Variants of a minibinder against a MarR family regulator

Our target was a DNA-binding transcriptional regulator of the MarR family, from Actinomycetes. The site combined strands with neighbouring helices and loops, and mixed acidic and basic side chains with a few hydrophobic ones.

The target sequence: MTVDEQSWGRMLVLHARIEQELSKALQRRHGLGLSEYRALGKLVAGPRGGLRMQELAEAIGLNQSSVSRMCARLEDAGLTIRDLCEDDRRGVYSVITDAGRKRYAETEPTYCAVLRTALDKAASDPELAAAVAAVRGA

The starting binder, 94 residues long: SPEAQLEEILRPQRFFLRQFQRLVRKWREAKQEAAELAGSGDPEDKRRRRFAKQRAARSEAAIEESVAVAIRRMKKNPAEKAREAKRLLRELFA

Backbone model:
């Protein structure tokens, strides 16, 4: 097994572990999926609180059908609404609501704390310490 | 009804009319659930009622924002329509 294969394998394990911890904490404490949280974050950063559905899919790494279903869940929860694109009558903006902004702001401290703790814990694992150092820029 | 009058304001914009109707349906569902669970002493029912009330409040905010977006796109009398819509939304949610 090459160094690249070993290094990539450690990164995959770190990623899976961190994603599991984040997803569990966000669901338990906020009733919010990890992808939903990340979508809200991209929308908060977007112009006028919105992104085209294709841009959102690219920003969070989901395909169109997955983003469409996620956006439907966010709409049903009152966290986003839709708007029309000015330049493309078939294009649709997903736009964060005031409730969505509040939900993101309430969740962000949990996300940051859980991420920090999970990385600290992984840094103590000899199998993952190098991957954690790479993520943190050491 | 306030709902019907809001639909009339939105009628020229079918996209926003359909979104309004979907959001009102979700709002009504949450309100009905909260009402059905009212007065129960069961701890699980109290928790479900709290969540339903939260969903209703979020749906109200989403309805207000959707209507505001639609009105900002109007060419004719947006300020008058905004005042009218604000009154109707207060009546709807009362």
């Amino acid at each position: 097994m090459t160094v690249d294969e070993q290094s990539w394998g450690r990164m995959l394990v770190l990623h899976a572990r961190i994603e599991q911890e984040l997803s569990k904490a966000l669901q338990r404490r906020h009733g919010l999926g990890l992808s939903e949280y990340r979508a809200l974050g991209k929308l908060v950063a977007g112009p006028r609180g919105g992104l085209r559905m294709q841009e959102l899919a690219e920003a969070i790494g989901l395909n169109q059908s997955s983003v469409s279903r996620m956006c439907a869940r966010l709409e049903d929860a009152g966290l986003t609404i839709r708007d029309l694109c000015e330049d493309d009558r078939r294009g649709v903006y997903s736009v964060i609501t005031d409730a969505g902004r509040k939900r993101y702001a309430e969740t962000e401290p949990t996300y940051c704390a859980v991420l920090r703790t999970a990385l600290d814990k992984a840094a103590s694992d000899p199998e993952l310490a190098a991957a954690v150092a790479a993520v943190r820029g050491a | 009804s306030p709902e019907a009058q809001l639909e009339e304001i939105l009628r020229p914009q079918r996209f926003f009319l359909r979104q309004f109707q979907r959001l009102v349906r979700k709002w009504r569902e949450a309100k009905q659930e909260a009402a059905e669970l009212a007065g129960s002493g069961d701890p699980e029912d109290k928790r479900r009622r709290r969540f339903a009330k939260q969903r209703a409040a979020r749906s109200e905010a989403a309805i207000e924002e959707s209507v505001a977006v639609a009105i900002r796109r109007m060419k004719k009398n947006p300020a008058e329509k905004a005042r009218e819509a604000k009154r109707l939304l207060r009546e709807l949610f009362a």

Nothing here was measured; structures and binding effects alike were predicted by computation. Each trial edited the working design, the best so far, and was compared with it.

Trial 1 put asparagine in place of Lys26 and threonine in place of Ala62, and predicted affinity weakened. On the binder's second helix, Lys26 had formed a salt bridge with target Asp76; on the third, Ala62 had rested against target Gly78. The variant could not be placed reliably, and either the lost charge or the added bulk could have been responsible.

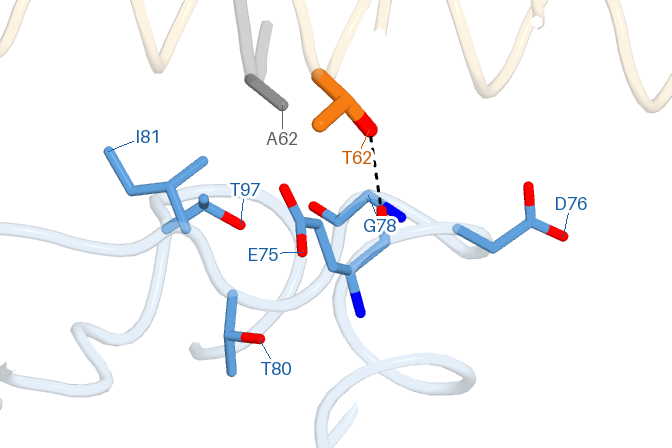
Threonine (orange) in place of binder Ala62 (gray), with target residues including Asp76, Gly78 and Ile81 in blue. Each close-up shows one of several predicted models, with close polar atoms joined by dashes; only those that persist from model to model count as bonds in the text.

In trial 2, with valine in place of Phe16 and glutamate in place of Lys26, modelled binding appeared greatly diminished. Phe16, on the second helix, had lain against target Asp83 and Leu84. No dependable pose emerged, but valine would offer less surface, and glutamate would face an acid.

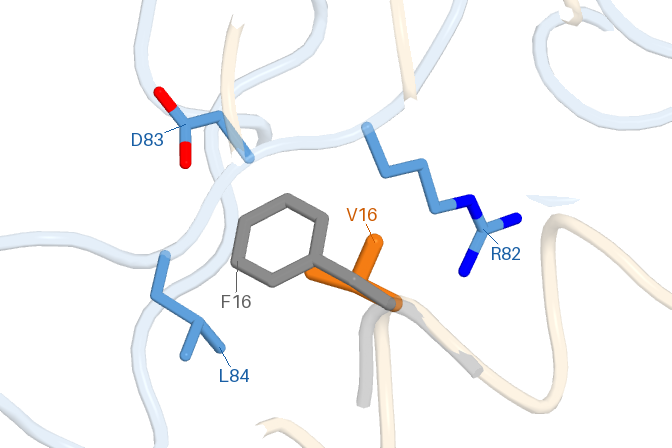
Valine in place of binder Phe16, laid onto the earlier pose beside target Arg82, Asp83 and Leu84.

The trial 3 variant, with only glutamate in place of Lys26, was predicted to lose much of its affinity. Its placement was also uncertain. Reversing this charge was damaging enough alone, presumably because attraction to target Asp76 became repulsion.

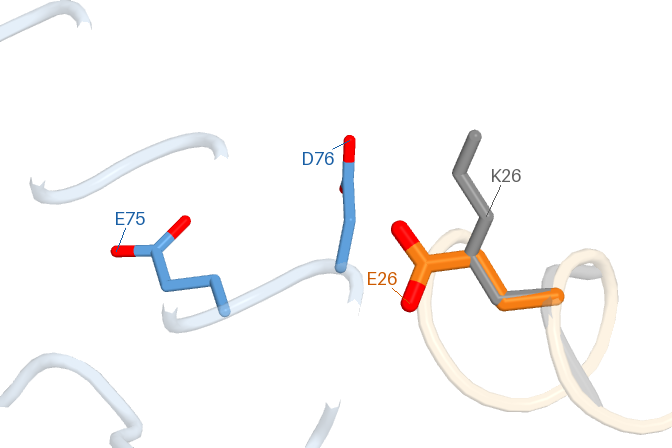
Glutamate in place of binder Lys26, laid onto the earlier pose beside target Glu75 and Asp76.

In trial 4, glutamate in place of Phe15 seemed to diminish computed affinity sharply. This second-helix ring had covered target Arg82, Asp83, Leu84 and Val92. The variant found no convincing pose; a carboxylate was probably a poor match for hydrophobic side chains bordered by an aspartate.

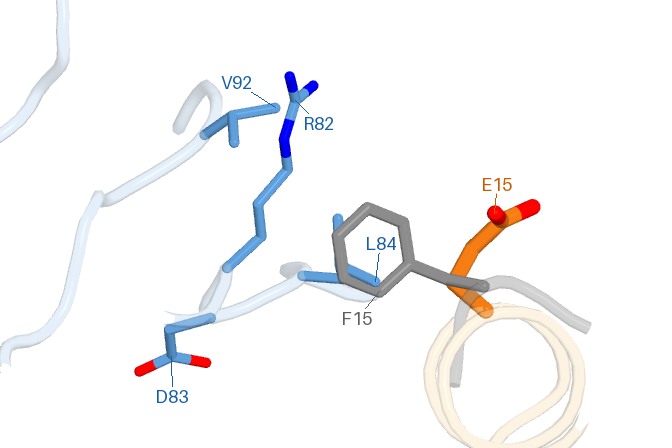
Glutamate in place of binder Phe15, with target Arg82, Asp83, Leu84 and Val92.

Trial 5, valine in place of Arg73, greatly weakened predicted affinity. From the third helix, the arginine had made a salt bridge with target Asp83 and a hydrogen bond to the backbone of Leu84. A short, nonpolar side chain could supply neither, which may explain why no clear binding arrangement remained.

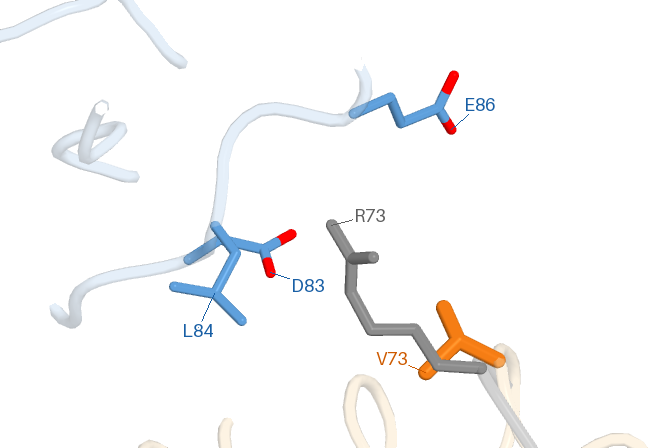
Valine in place of binder Arg73, laid onto the earlier pose beside target Asp83, Leu84 and Glu86.

In trial 6, with aspartate in place of Glu65 and glutamate in place of Arg73, modelled binding appeared much diminished. Glu65, on the third helix, had touched target Thr97 and hydrogen-bonded to the backbone of Asp98. Aspartate might have fallen short, and the new glutamate might have repelled target Asp83, but there was no trustworthy pose to inspect.

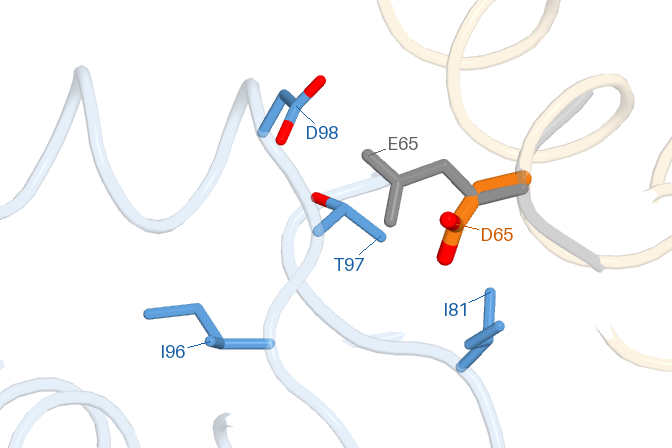
Aspartate in place of binder Glu65, laid onto the earlier pose near target Thr97 and Asp98.

The trial 7 variant, with tyrosine in place of Gln19, was expected to lose affinity heavily. That second-helix glutamine had leaned on target Arg82 and hydrogen-bonded to its backbone. The new pose was unresolved; perhaps a rigid ring could not fit where the slender amide had. The starting binder was still the working design.

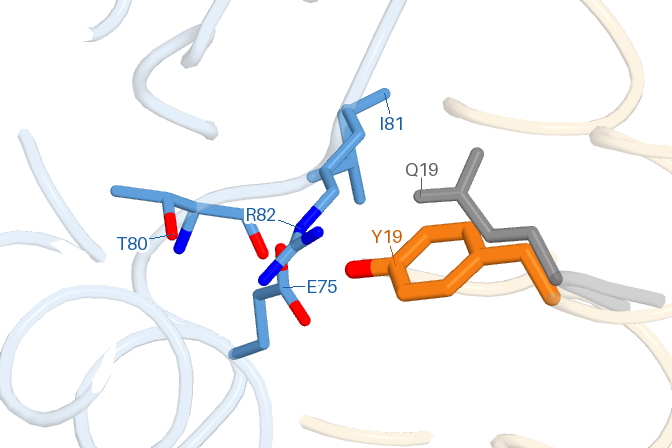
Tyrosine in place of binder Gln19, laid onto the earlier pose near target Ile81 and Arg82.

In trial 8, tyrosine in place of Phe16 seemed to enhance predicted affinity. The ring stayed against target Leu84, and the residue now hydrogen-bonded to Asp83 and the Leu84 backbone. The added hydroxyl apparently satisfied polar groups on the strand without sacrificing packing. Elsewhere, binder Arg22 gained a salt bridge with target Asp76. This became the working design.

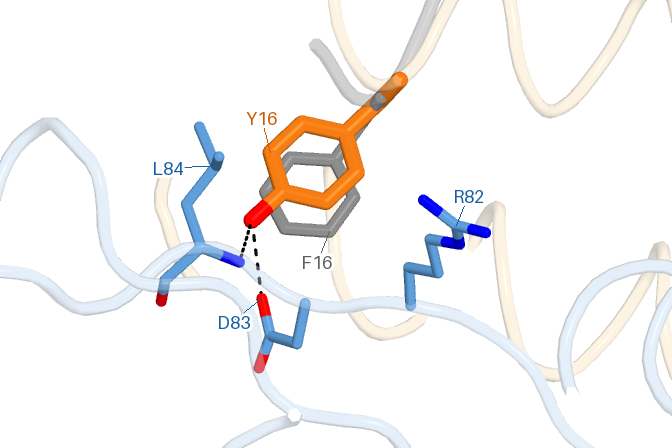
Tyrosine in place of binder Phe16, with target Arg82, Asp83 and Leu84.

Trial 9 put phenylalanine in place of Tyr16 and histidine in place of Met74, and computed affinity weakened. The phenylalanine lacked both hydrogen bonds and only grazed target Arg82, Asp83 and Leu84. Binder position 74, in a loop, made no consistent target contact in either form. The lost hydroxyl was thus the likelier cause, though histidine may have contributed.

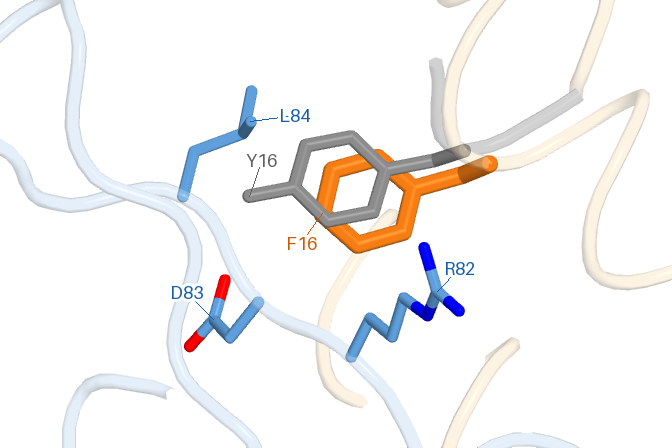
Phenylalanine in place of binder Tyr16, with target Arg82, Asp83 and Leu84.

In trial 10, with valine in place of Arg22 and glutamate in place of Ser59, predicted binding appeared severely diminished. Arg22, on the second helix, had paired with target Asp76, which Ser59 had brushed from the third. Removing a positive charge and adding a negative one near that acid could both have hurt, though the variant's position was uncertain.

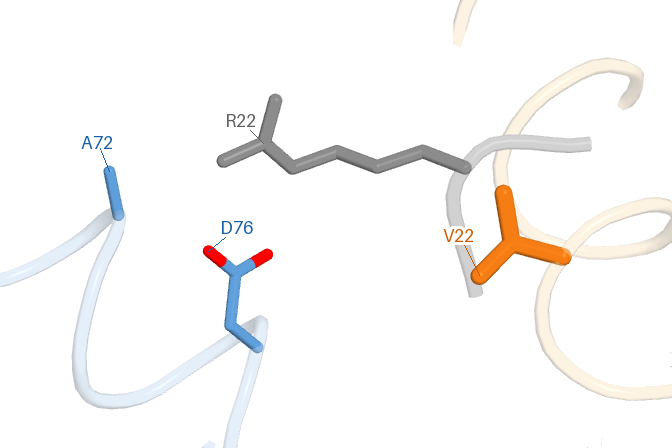
Valine in place of binder Arg22, with target Ala72 and Asp76.

The trial 11 variant, with lysine in place of Gln19 and aspartate in place of Glu65, was predicted to lose a great deal of affinity. It had no reliable pose. The edits endangered hydrogen bonds to the target backbone at Arg82 and Asp98, respectively, and their effects could not be separated.

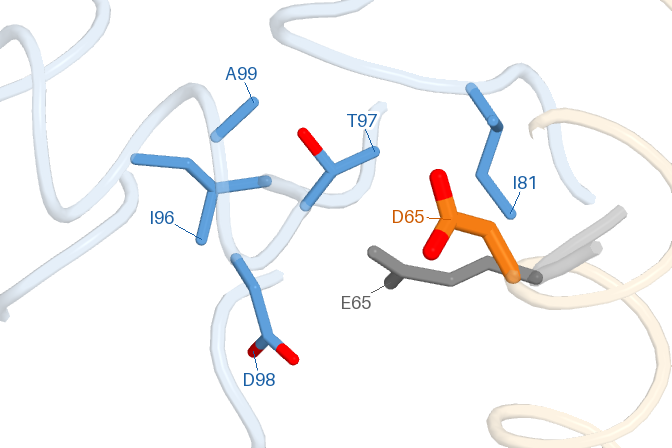
Aspartate in place of binder Glu65, near target Ile96, Thr97 and Asp98.

In trial 12, glutamine in place of Tyr16 and phenylalanine in place of Gln19 seemed to diminish modelled affinity drastically. The original pair had hydrogen-bonded along the target strand from Arg82 to Leu84. No credible complex emerged, plausibly because one position lost its ring while the other lost its amide.

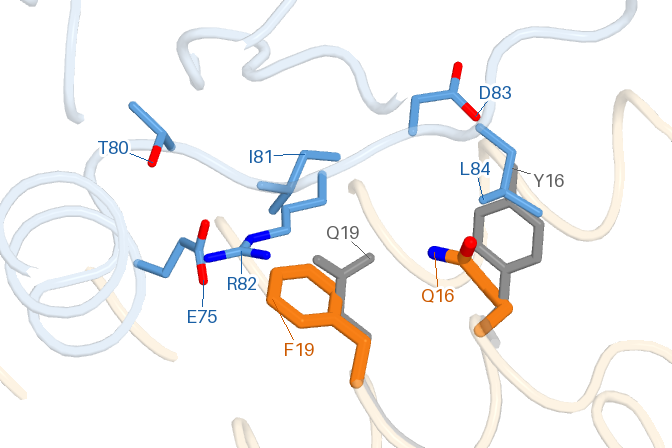
Glutamine and phenylalanine in place of binder Tyr16 and Gln19, laid onto the earlier pose near target Arg82, Asp83 and Leu84.

Trial 13, serine in place of Arg58, greatly improved predicted affinity. This third-helix arginine had hydrogen-bonded to the backbone of target Ala77 and touched Gly78, Leu79 and Ala99, but it had also sat near the positive charge of target Arg103. Serine kept only the Gly78 contact, while binder Phe51 came to rest on target Arg29 and His30. Relief from repulsion, together with that new packing, probably outweighed the lost contacts. Serine joined Tyr16 in the working design.

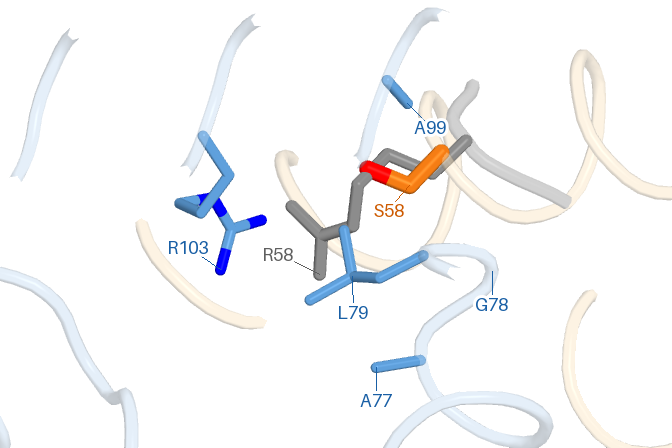
Serine in place of binder Arg58, near target Ala77, Gly78 and Arg103.

In trial 14, with tryptophan in place of Gln54, computed binding appeared essentially unaffected. The third-helix glutamine had touched target Arg103, and tryptophan reached His30 as well. The extra contact brought no evident benefit, for reasons the structure did not reveal, and glutamine stayed.

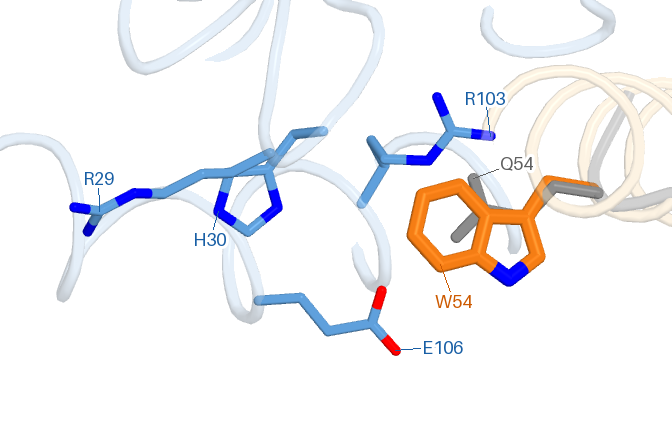
Tryptophan in place of binder Gln54, near target His30 and Arg103.

The trial 15 variant, with tryptophan in place of Glu65, was expected to lose affinity. Tryptophan lay against target Ile81 and Val95, giving up the Thr97 contact and the hydrogen bond to the Asp98 backbone. Those interactions were apparently worth more, even though glutamate sat near the like charge of Asp98. Glutamate was retained.

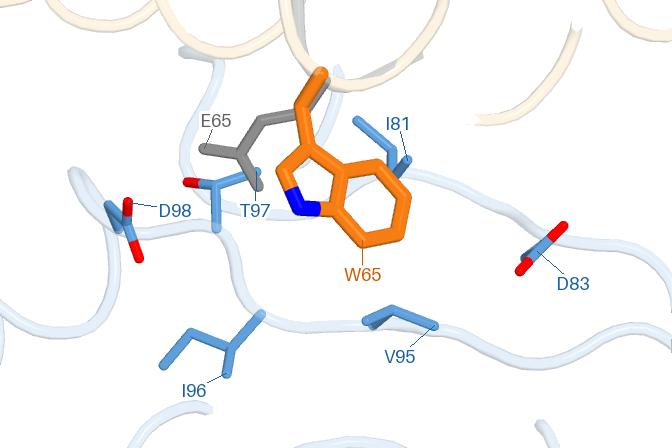
Tryptophan in place of binder Glu65, near target Ile81, Val95, Thr97 and Asp98.

In trial 16, leucine in place of Ser59 and valine in place of Ala61 seemed to enhance modelled affinity. On the third helix, serine had only skimmed the target, and alanine had made no lasting contact. Leucine now settled against target Ala77 and Gly78, and valine reached Ala99. Binder Ser58 also gained a hydrogen bond to target Arg103, and binder Ser66 met target Ile81. Larger nonpolar groups likely filled space over those small target residues, though neither edit was tested alone. Both entered the working design.

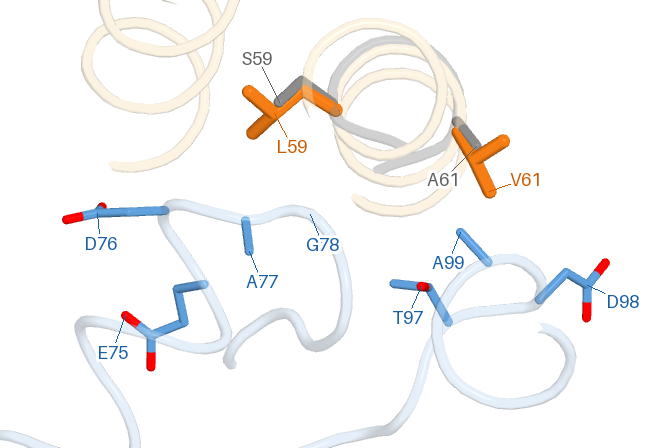
Leucine and valine in place of binder Ser59 and Ala61, near target Ala77, Gly78 and Ala99.

Trial 17 put asparagine in place of Tyr16 and tryptophan in place of Arg55, and predicted affinity weakened sharply. The binder adopted a different pose, in which asparagine had no stable target contact. Where third-helix Arg55 had touched target Ala77, tryptophan met Met53, Ser68, Ala72 and Arg82. Either the lost tyrosine or the new bulk could have driven the shift, and neither edit was kept.

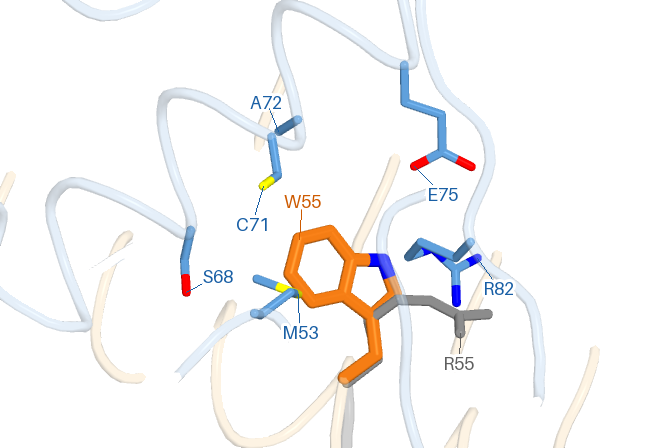
Tryptophan in place of binder Arg55, with the old binder laid onto the new pose near target Met53, Ser68, Ala72 and Arg82.

The best design overall came from trial 16. It carried Tyr16, Ser58, Leu59 and Val61, had a confidently modelled interface, and was predicted to bind far better than the start.

Its sequence: SPEAQLEEILRPQRFYLRQFQRLVRKWREAKQEAAELAGSGDPEDKRRRRFAKQRAASLEVAIEESVAVAIRRMKKNPAEKAREAKRLLRELFA

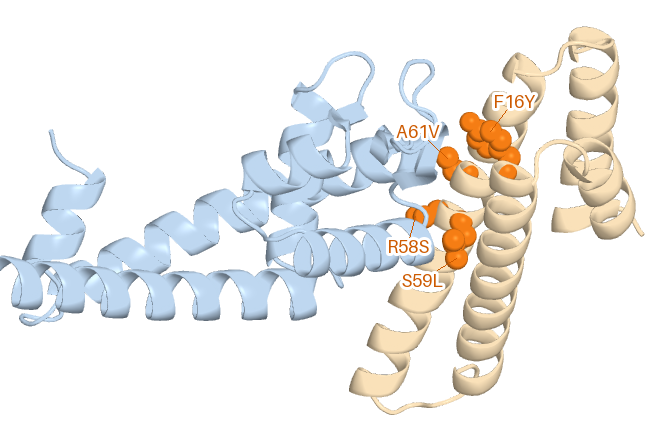
The whole final complex, with the target pale blue, the binder pale orange and side chains that differ from the start as orange spheres.

So what did this target want? Along its strand from Arg82 to Leu84, the predictions favored a binder with a hydrophobic ring at position 15, a hydroxyl-bearing ring at 16, a glutamine amide at 19 and arginine at 73. Opposite target Asp76 they favored positive charge, from Lys26 and, less certainly, Arg22. On the binder's third helix they favored a small serine at 58, nonpolar leucine and valine as a pair at 59 and 61, and glutamate at 65 to reach the target backbone, with Phe51 covering target Arg28 through Gly31.

The predictions argued against acids at binder positions 15 and 26, rings at 19, loss of the arginine at 73, and arginine at 58 beside target Arg103. Nor did they reward bulk for its own sake, particularly where it displaced a hydrogen bond to the target backbone.